The binder covers a stretch of exposed loop on a DUF45 domain-containing protein from Sphingobacterium, together with parts of the neighbouring helices and a strand. The surface mixes acidic side chains, hydrophobic ones and accessible backbone. All structures and binding outcomes described here come from computation, not measurement.

The target sequence is: MYLEIEGKNYVIHLKTDIDTIYMRKVENDIVHLNVPALFPQENLIHYIQKELPKVIRKKSKKLVFEVYELNIFGRNYPIKLEVDETSYLKNNILYTHPKFLSTKSSIEKLKDSLLLNFLNDSMSMLEEELNIILPEINLKNLKTKYSSICHNKQHITYAKALKEKSKDFITYVVILTVGKFLRYSEDQIYFLLNKHVSDWRHCERIYKYEQQ

The starting binder, a nanobody numbered sequentially along its chain, is: QVQLVESGGGSVQAGGSLRLSCAASGSLSSIKIVGWFRQAPGKEREGVAALRISKGKTYYADSVKGRFTVSLDNAKNTVYLQMNSLKPEDTALYYCAASELDFAYRYYDSDYIYWGQGTQVTVSA

Co-folded model of the target and the binder:
């Protein structure tokens, strides 16, 4: 939905999964807003004229450059700013403190943190299912692999590059890595994949192609 | 060398609570996991709960989830097992064990190097 208000152009993206209005992006002098589908349309023009300028000024003081969505896990997540110095994904919205968005470097560290959280959650899921205690994990820049296993020191390392892959692909890599760590057969690994990754054959084709 | 000493065992009525302590001494820097095991008369020793020393992550057998809690006091080098809502089937000799490995098989004792002498827990009907 397009609006022109006082010589400025707005694109309204109606969303059913949000409860607040926020900026998606600004592109070619067009302001893209995500708006709750149930938000009263008669109030939207008033919000844009009266409240949005206040929000823009406040954000400008807090950000080195404007970031309205974060691309991670093969998706774009809208950003909702928090006062607390925490970051998490909930209901397809990224909640984070403005300081983590201040530079390209801080954004990459934010993505690494979100990846590590997802990896730890996936490892914990396997620990519960398999009734084991798995080693702690870390992230590194791995040049040719998505994971590395050091059996002598009993460490698992995951590649930072996984933050650019879908959650299904990351889960596929976790199951493959843990299965190799435990010396599981292919059939045992495929059993876990069938249970937890509905499109794992697609993930396997991508994985094998990229490992060439 | 690492030495582990359990305490806090005793007799309690069903539904009661006890707190076990596992005091550790010696060269503790290599210890990664502390586990609680128990052995009832005529049964195999089984894992009950475990704690990963770094970050304090805890693990529980299904039979004790929601009733038992593991915690760590780093200042005292002591791991606790808080046992609530005790049942007669919880009656056993309870052991504290430690591992230098970053993983353990499903609370099995084969991955643990250091063991305490055990403390008796008896739960009356």
């Amino acid at each position: 939905m397009y609006l022109e208000i006082e010589g400025k152009n707005y694109v309204i993206h109606l969303k059913t999964d949000i409860d607040t209005i926020y900026m998606r992006k600004v592109e070619n002098d067009i302001v893209h807003l995500n708006v709750p589908a149930l938000f009263p349309q008669e109030n939207l023009i008033h919000y844009i004229q009266k409240e949005l300028p206040k929000v823009i000024r406040k954000k400008s003081k807090k950000l080195v450059f404007e970031v309205y969505e974060l691309n991670i896990f093969g998706r774009n997540y809208p950003i909702k700013l928090e006062v607390d110095e925490t970051s998490y994904l909930k209901n397809n919205i990224l909640y984070t403190h403005p300081k983590f968005l201040s530079t390209k470097s801080s954004i990459e560290k934010l993505k690494d943190s979100l990846l590590l959280n997802f990896l730890n959650d996936s490892m914990s899921m396997l620990e519960e299912e398999l009734n084991i205690i798995l080693p702690e994990i870390n992230l590194k820049n791995l040049k040719t692999k998505y994971s590395s296993i050091c059996h002598n020191k009993q460490h698992i390392t995951y590649a930072k590059a996984l933050k650019e892959k879908s959650k299904d692909f990351i889960t596929y890599v976790v199951i493959l890595t843990v299965g190799k760590f435990l010396r599981y057969s292919e059939d045992q690994i495929y059993f876990l994949l069938n249970k937890h990754v509905s499109d794992w054959r697609h993930c396997e084709r991508i994985y094998k192609y990229e490992q060439q | 060398q690492v030495q582990l000493v359990e305490s806090g065992g005793g007799s309690v009525q069903a539904g009661g609570s006890l707190r076990l302590s596992c005091a550790a001494s010696g060269s503790l820097s290599s210890i990664k996991i502390v586990g609680w095991f128990r052995q009832a008369p005529g049964k195999e020793r089984e894992g009950v709960a475990a704690l990963r020393i770094s970050k304090g992550k805890t693990y529980y057998a299904d039979s004790v989830k929601g009733r038992f809690t593991v915690s760590l006091d780093n200042a005292k080098n002591t791991v606790y097992l808080q046992m609530n809502s005790l049942k007669p089937e919880d009656t056993a000799l309870y052991y504290c064990a430690a591992s230098e490995l970053d993983f353990a098989y499903r609370y099995y004792d084969s991955d643990y190097i250091y063991w305490g002498q055990g403390t008796q827990v008896t739960v009356s009907a």

The nanobody's CDR3 runs along the target loop from Asn131 to Pro135, while CDR2 meets the target's Ser124, Glu127 and Glu136. Mutations are always in the binder, and each design is compared with the reference, the best design so far.

The first design changes Tyr59 to Trp in CDR2, where the tyrosine hydrogen-bonds to the target's Glu127 and lies against it and Ile133. Predicted affinity falls. Tryptophan keeps these contacts, but the backbone hydrogen bond from the binder's Asp102 to the target's Gln154 disappears, so the larger ring may shift the binder.

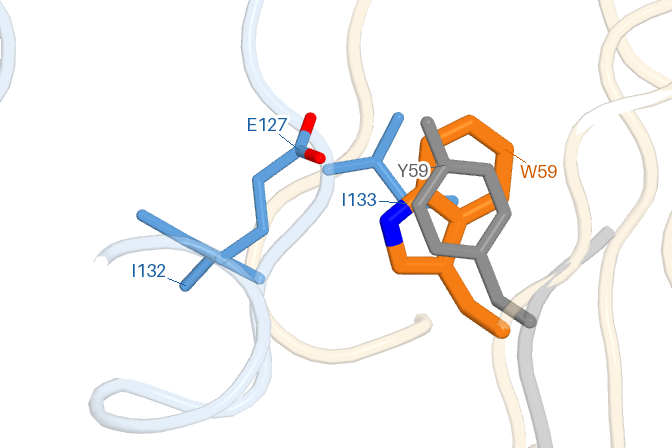
Tyr59 to Trp beside Glu127, Ile132 and Ile133, with the old side chain gray, the new one orange and target residues blue. Only one of the repeated predictions is pictured each time, with dashes for its possible hydrogen bonds; the text follows the consensus of the predictions, so the two can differ.

Also in CDR2, Ser54 to His is paired with Lys57 to Gln. The serine hydrogen-bonds to the target's Glu136, and the lysine bonds to Ser124 and forms a salt bridge with Glu127. Predicted binding is greatly reduced. The complex cannot be modelled reliably; lost charge pairing or the bulk of histidine could be responsible.

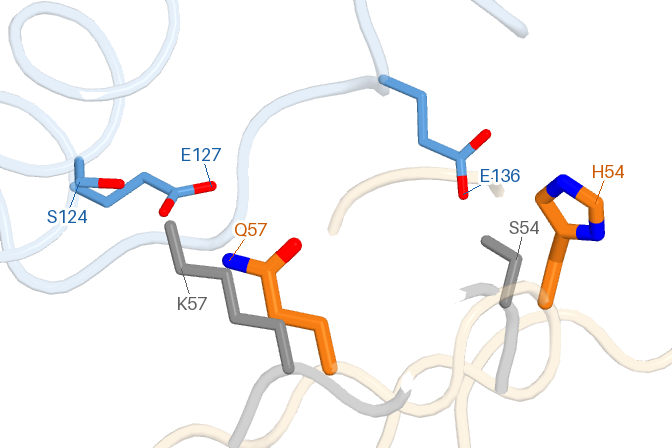
Ser54 to His and Lys57 to Gln, with the target's Ser124, Glu127 and Glu136.

In CDR3, Asp102 to Gln accompanies Tyr105 to Gly. The aspartate rests on the target's Pro135, besides its backbone bond to Gln154, while the tyrosine only grazes Asn131, Ile132 and Leu182. Predicted binding is essentially unchanged. Glutamine lies against Gln154 and glycine makes no lasting contact. Elsewhere, the binder's Phe103 gains contact with Ile133, but its Asp62 approaches the like-charged Glu128, so gains and losses may cancel.

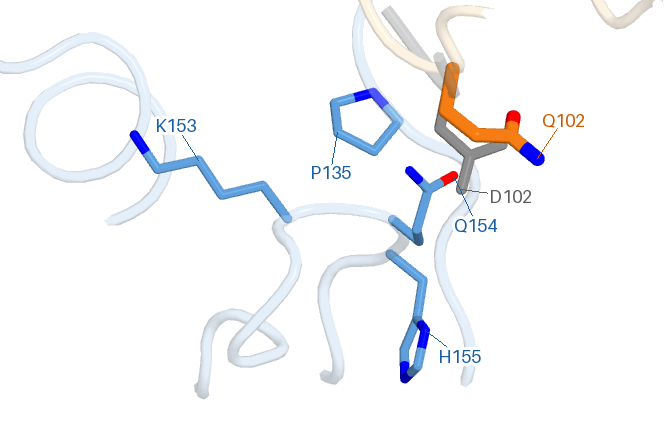
Asp102 to Gln near the target's Pro135, Lys153 and Gln154.

The CDR2 mutation Ala50 to Val replaces a residue that scarcely reaches the target's Ile133. This design is predicted to bind worse. Valine does pack against Ile133, so the contacts leave the loss unexplained.

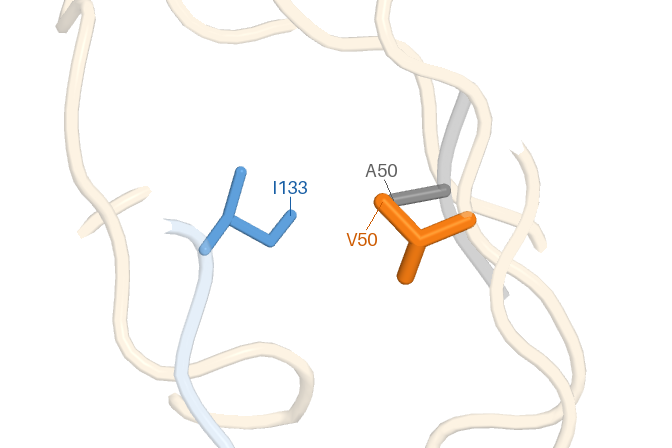
Ala50 to Val beside the target's Ile133.

Arg106 to Tyr alters a CDR3 residue that pairs its backbone with that of the target's Asn131 and lies along Asn131 and Ile132. Predicted affinity falls sharply. No dependable binding geometry emerges, and a rigid ring may be unable to follow the loop as arginine does.

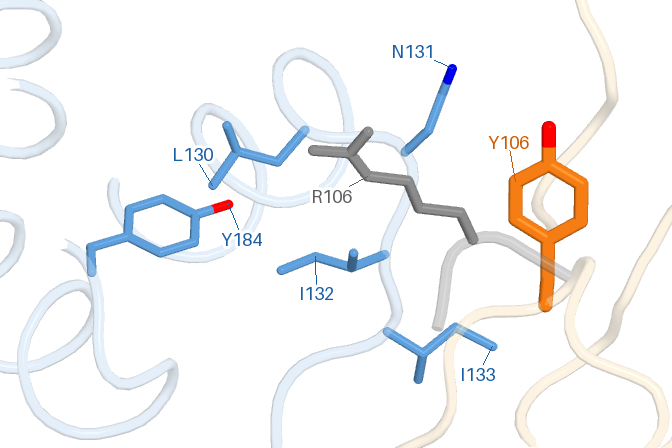
Arg106 to Tyr near the target's Asn131, Ile132 and Ile133.

The next design combines Tyr59 to Arg, at the contact with the target's Glu127 and Ile133, with Leu101 to Phe, at a CDR3 residue that just brushes Gln154. The pair is predicted to impair binding. The binder's placement becomes uncertain, and neither mutation can be singled out, although arginine might have seemed a natural partner for Glu127.

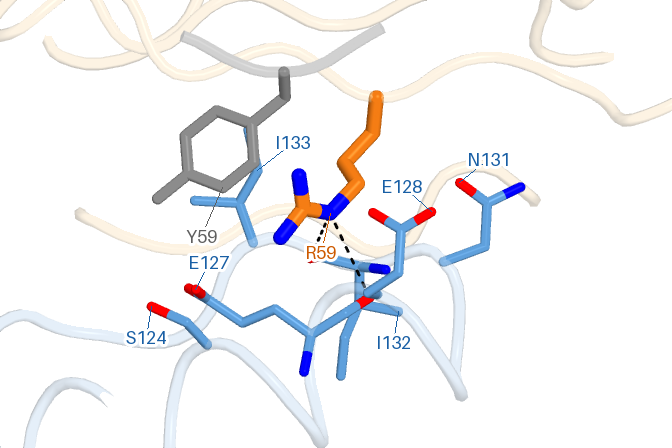
Tyr59 to Arg near the target's Glu127, Glu128 and Ile133.

Arg106 to Gln puts a neutral, flexible side chain at the contact with the target's Asn131 and Ile132. Predicted binding is reduced. Glutamine hardly meets Asn131 and the backbone pairing is lost, suggesting that arginine's length or charge helps hold this part of CDR3 in place.

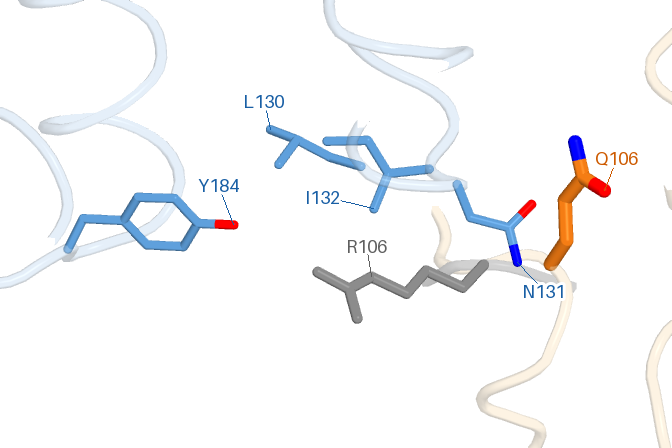
Arg106 to Gln near the target's Asn131 and Ile132.

Asp102 to Asn removes the charge but keeps the size of the residue touching the target's Pro135 and Gln154. Predicted affinity rises, and this design becomes the reference. Asparagine settles against Lys153 and Gln154. Its short, neutral amide may be easier to bury there than a carboxylate.

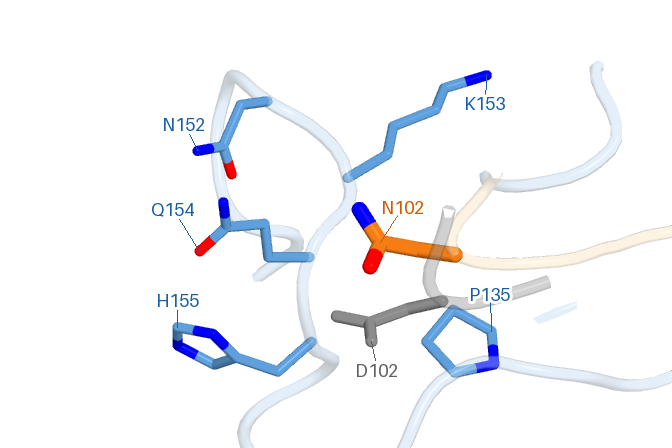
Asp102 to Asn near the target's Pro135, Lys153 and Gln154.

With Asn102 in place, Ala104 to Gln is combined with Tyr107 to Trp in CDR3. The alanine pairs backbone to backbone with the target's Ile133, and the tyrosine now only skims Asn131. The design is predicted to bind better, and both mutations are carried forward. Glutamine keeps the pairing and adds packing on Ile133, while tryptophan stays peripheral. The binder's Asn102 gains hydrogen bonds to Gln154 and the Lys153 backbone, and its Phe103 reaches Ile132. CDR3 seems better seated, though the credit cannot be divided.

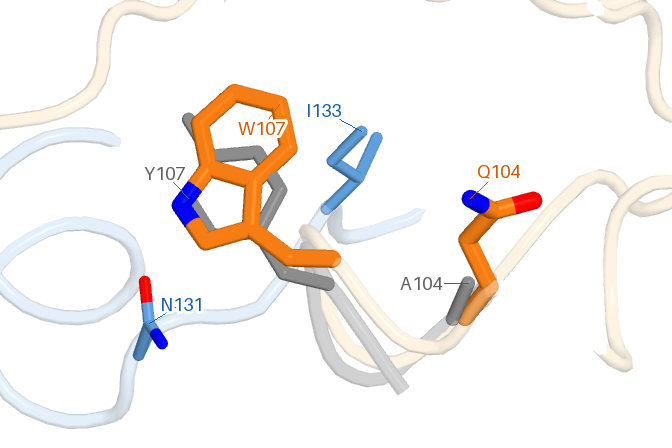
Ala104 to Gln and Tyr107 to Trp, with the target's Asn131 and Ile133.

Gln104 to Tyr then places a ring where glutamine bonds to and packs against the target's Ile133. Predicted binding is strongly reduced. Those contacts survive, but the binder's Asn102 loses its bond to Lys153, and Phe103 loses its packing on Ile132 and a backbone bond to Gln154. The ring probably displaces its neighbours.

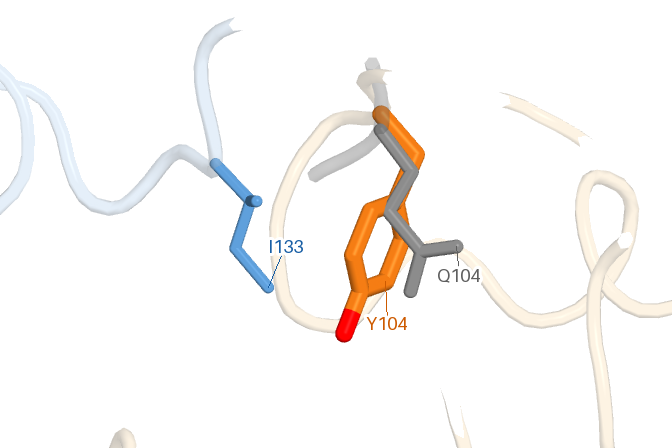
Gln104 to Tyr beside the target's Ile133.

Phe103 to Tyr comes together with Arg106 to Tyr. In the reference, the phenylalanine nestles among the target's Ile132, Leu134, Pro135, Phe181 and Leu182. The arginine, besides following the loop, now forms a salt bridge with Glu128 and bonds to the backbones of Glu127 and Ile132. Predicted affinity falls. Tyr103 gives up Ile132, Leu182 and the bond to Gln154 while touching Lys153, and Tyr106 only grazes Asn131. A hydroxyl may suit the hydrophobic patch poorly, but Tyr106, already unfavourable alone, could account for the loss.

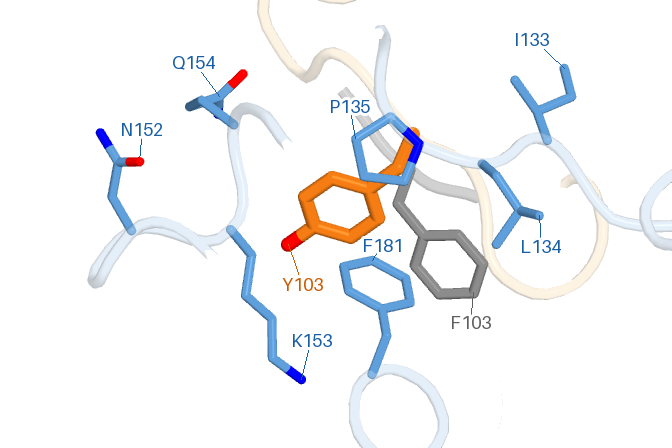
Phe103 to Tyr among the target's Leu134, Pro135, Lys153 and Phe181.

Another design joins Ser30 to Gly, at a CDR1 position without lasting target contact, to Gln104 to Ile, at the contact with the target's Ile133. Predicted binding is improved, making this the new reference. Gly30 remains off the interface, and isoleucine keeps both the backbone pairing and the packing. A branched hydrophobic side chain plausibly suits Ile133 and favours an extended backbone, although glycine may contribute indirectly.

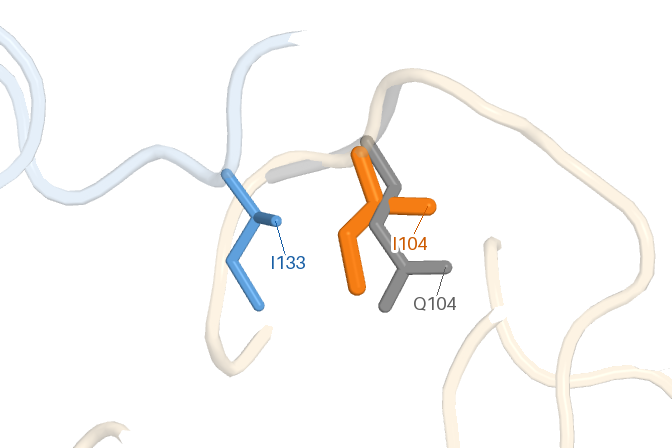
Gln104 to Ile beside the target's Ile133.

Ile104 to Met and Arg106 to Thr alter the binder's contact with the target's Ile133 and its polar network around Glu127, Glu128 and Asn131. Together they are predicted to impair binding. Methionine retains isoleucine's contacts, and threonine hydrogen-bonds to the loop backbone. However, the salt bridge is gone and the binder's Asp62 sits near Glu128, so poorer charge balance is a possible cause.

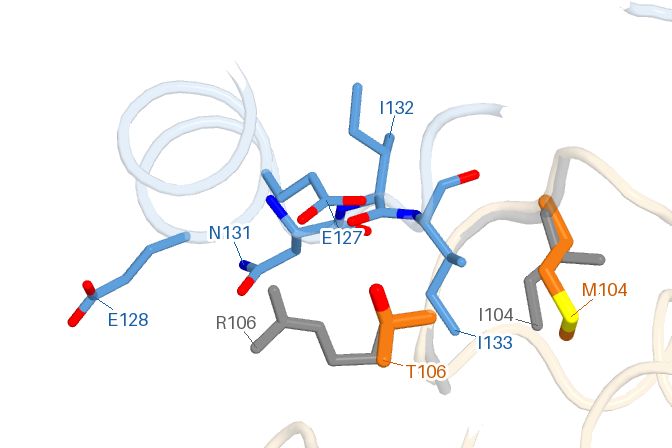
Ile104 to Met and Arg106 to Thr, with the target's Glu127, Glu128, Asn131 and Ile133.

Asn102 to Phe is made alongside Tyr105 to Thr. The asparagine bonds to the target's Lys153 and Gln154, and the tyrosine now rests on Ile132. This design is predicted to bind worse. Phenylalanine touches Gln154 without either hydrogen bond, threonine hardly reaches the loop, and the binder's Phe103 loses its hold on Pro135 and Gln154. Either mutation could loosen CDR3.

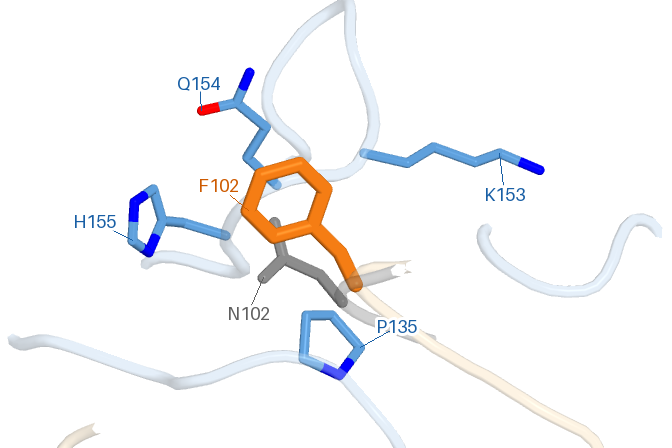
Asn102 to Phe near the target's Pro135, Lys153 and Gln154.

Phe103 to Val and Arg106 to His shorten the residues that occupy the target's hydrophobic patch and reach its Glu128. Predicted affinity drops steeply. Valine no longer meets Leu134, Leu182 or Gln154, and histidine lies on the loop without arginine's hydrogen bonds or salt bridge. Weakening both anchors at once probably explains the large loss.

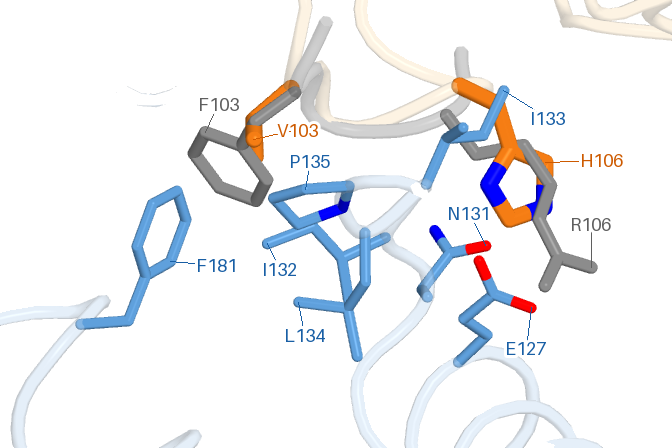
Phe103 to Val and Arg106 to His, with the target's Asn131, Ile132, Pro135 and Phe181.

The best design overall carries Ser30 to Gly, Asp102 to Asn, Ala104 to Ile and Tyr107 to Trp. It is predicted to bind far better than the starting nanobody, with a confidently modelled interface.

Its sequence is: QVQLVESGGGSVQAGGSLRLSCAASGSLSGIKIVGWFRQAPGKEREGVAALRISKGKTYYADSVKGRFTVSLDNAKNTVYLQMNSLKPEDTALYYCAASELNFIYRWYDSDYIYWGQGTQVTVSA

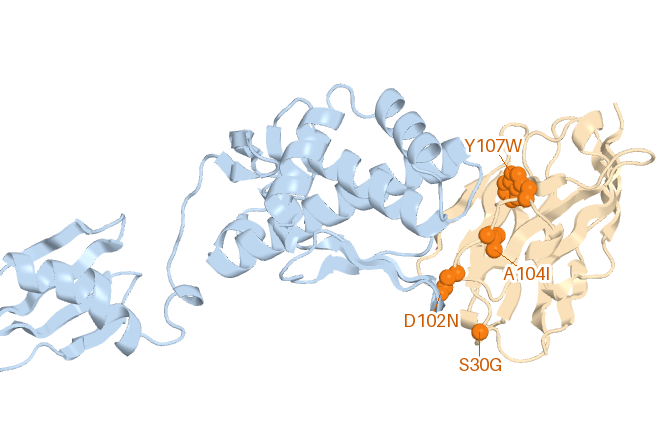
The whole final complex, with the target pale blue, the binder pale orange and side chains that differ from the start as orange spheres.

Against this target, the predictions favour a CDR3 that pairs its backbone with the target's Asn131 and Ile133. They favour a short neutral amide at binder position 102, a compact hydrophobic residue at 104, and arginine at 106 to reach Glu128 and the nearby backbone. Phenylalanine at 103 suits the hydrophobic patch, although it is never varied alone. In CDR2, they support keeping Ser54, Lys57 and Tyr59 as polar partners for the target's Glu136 and Glu127. They argue against replacing Arg106 and against valine at 50, tryptophan at 59 or tyrosine at 104, where extra bulk lowers predicted affinity even though local contacts are kept or added.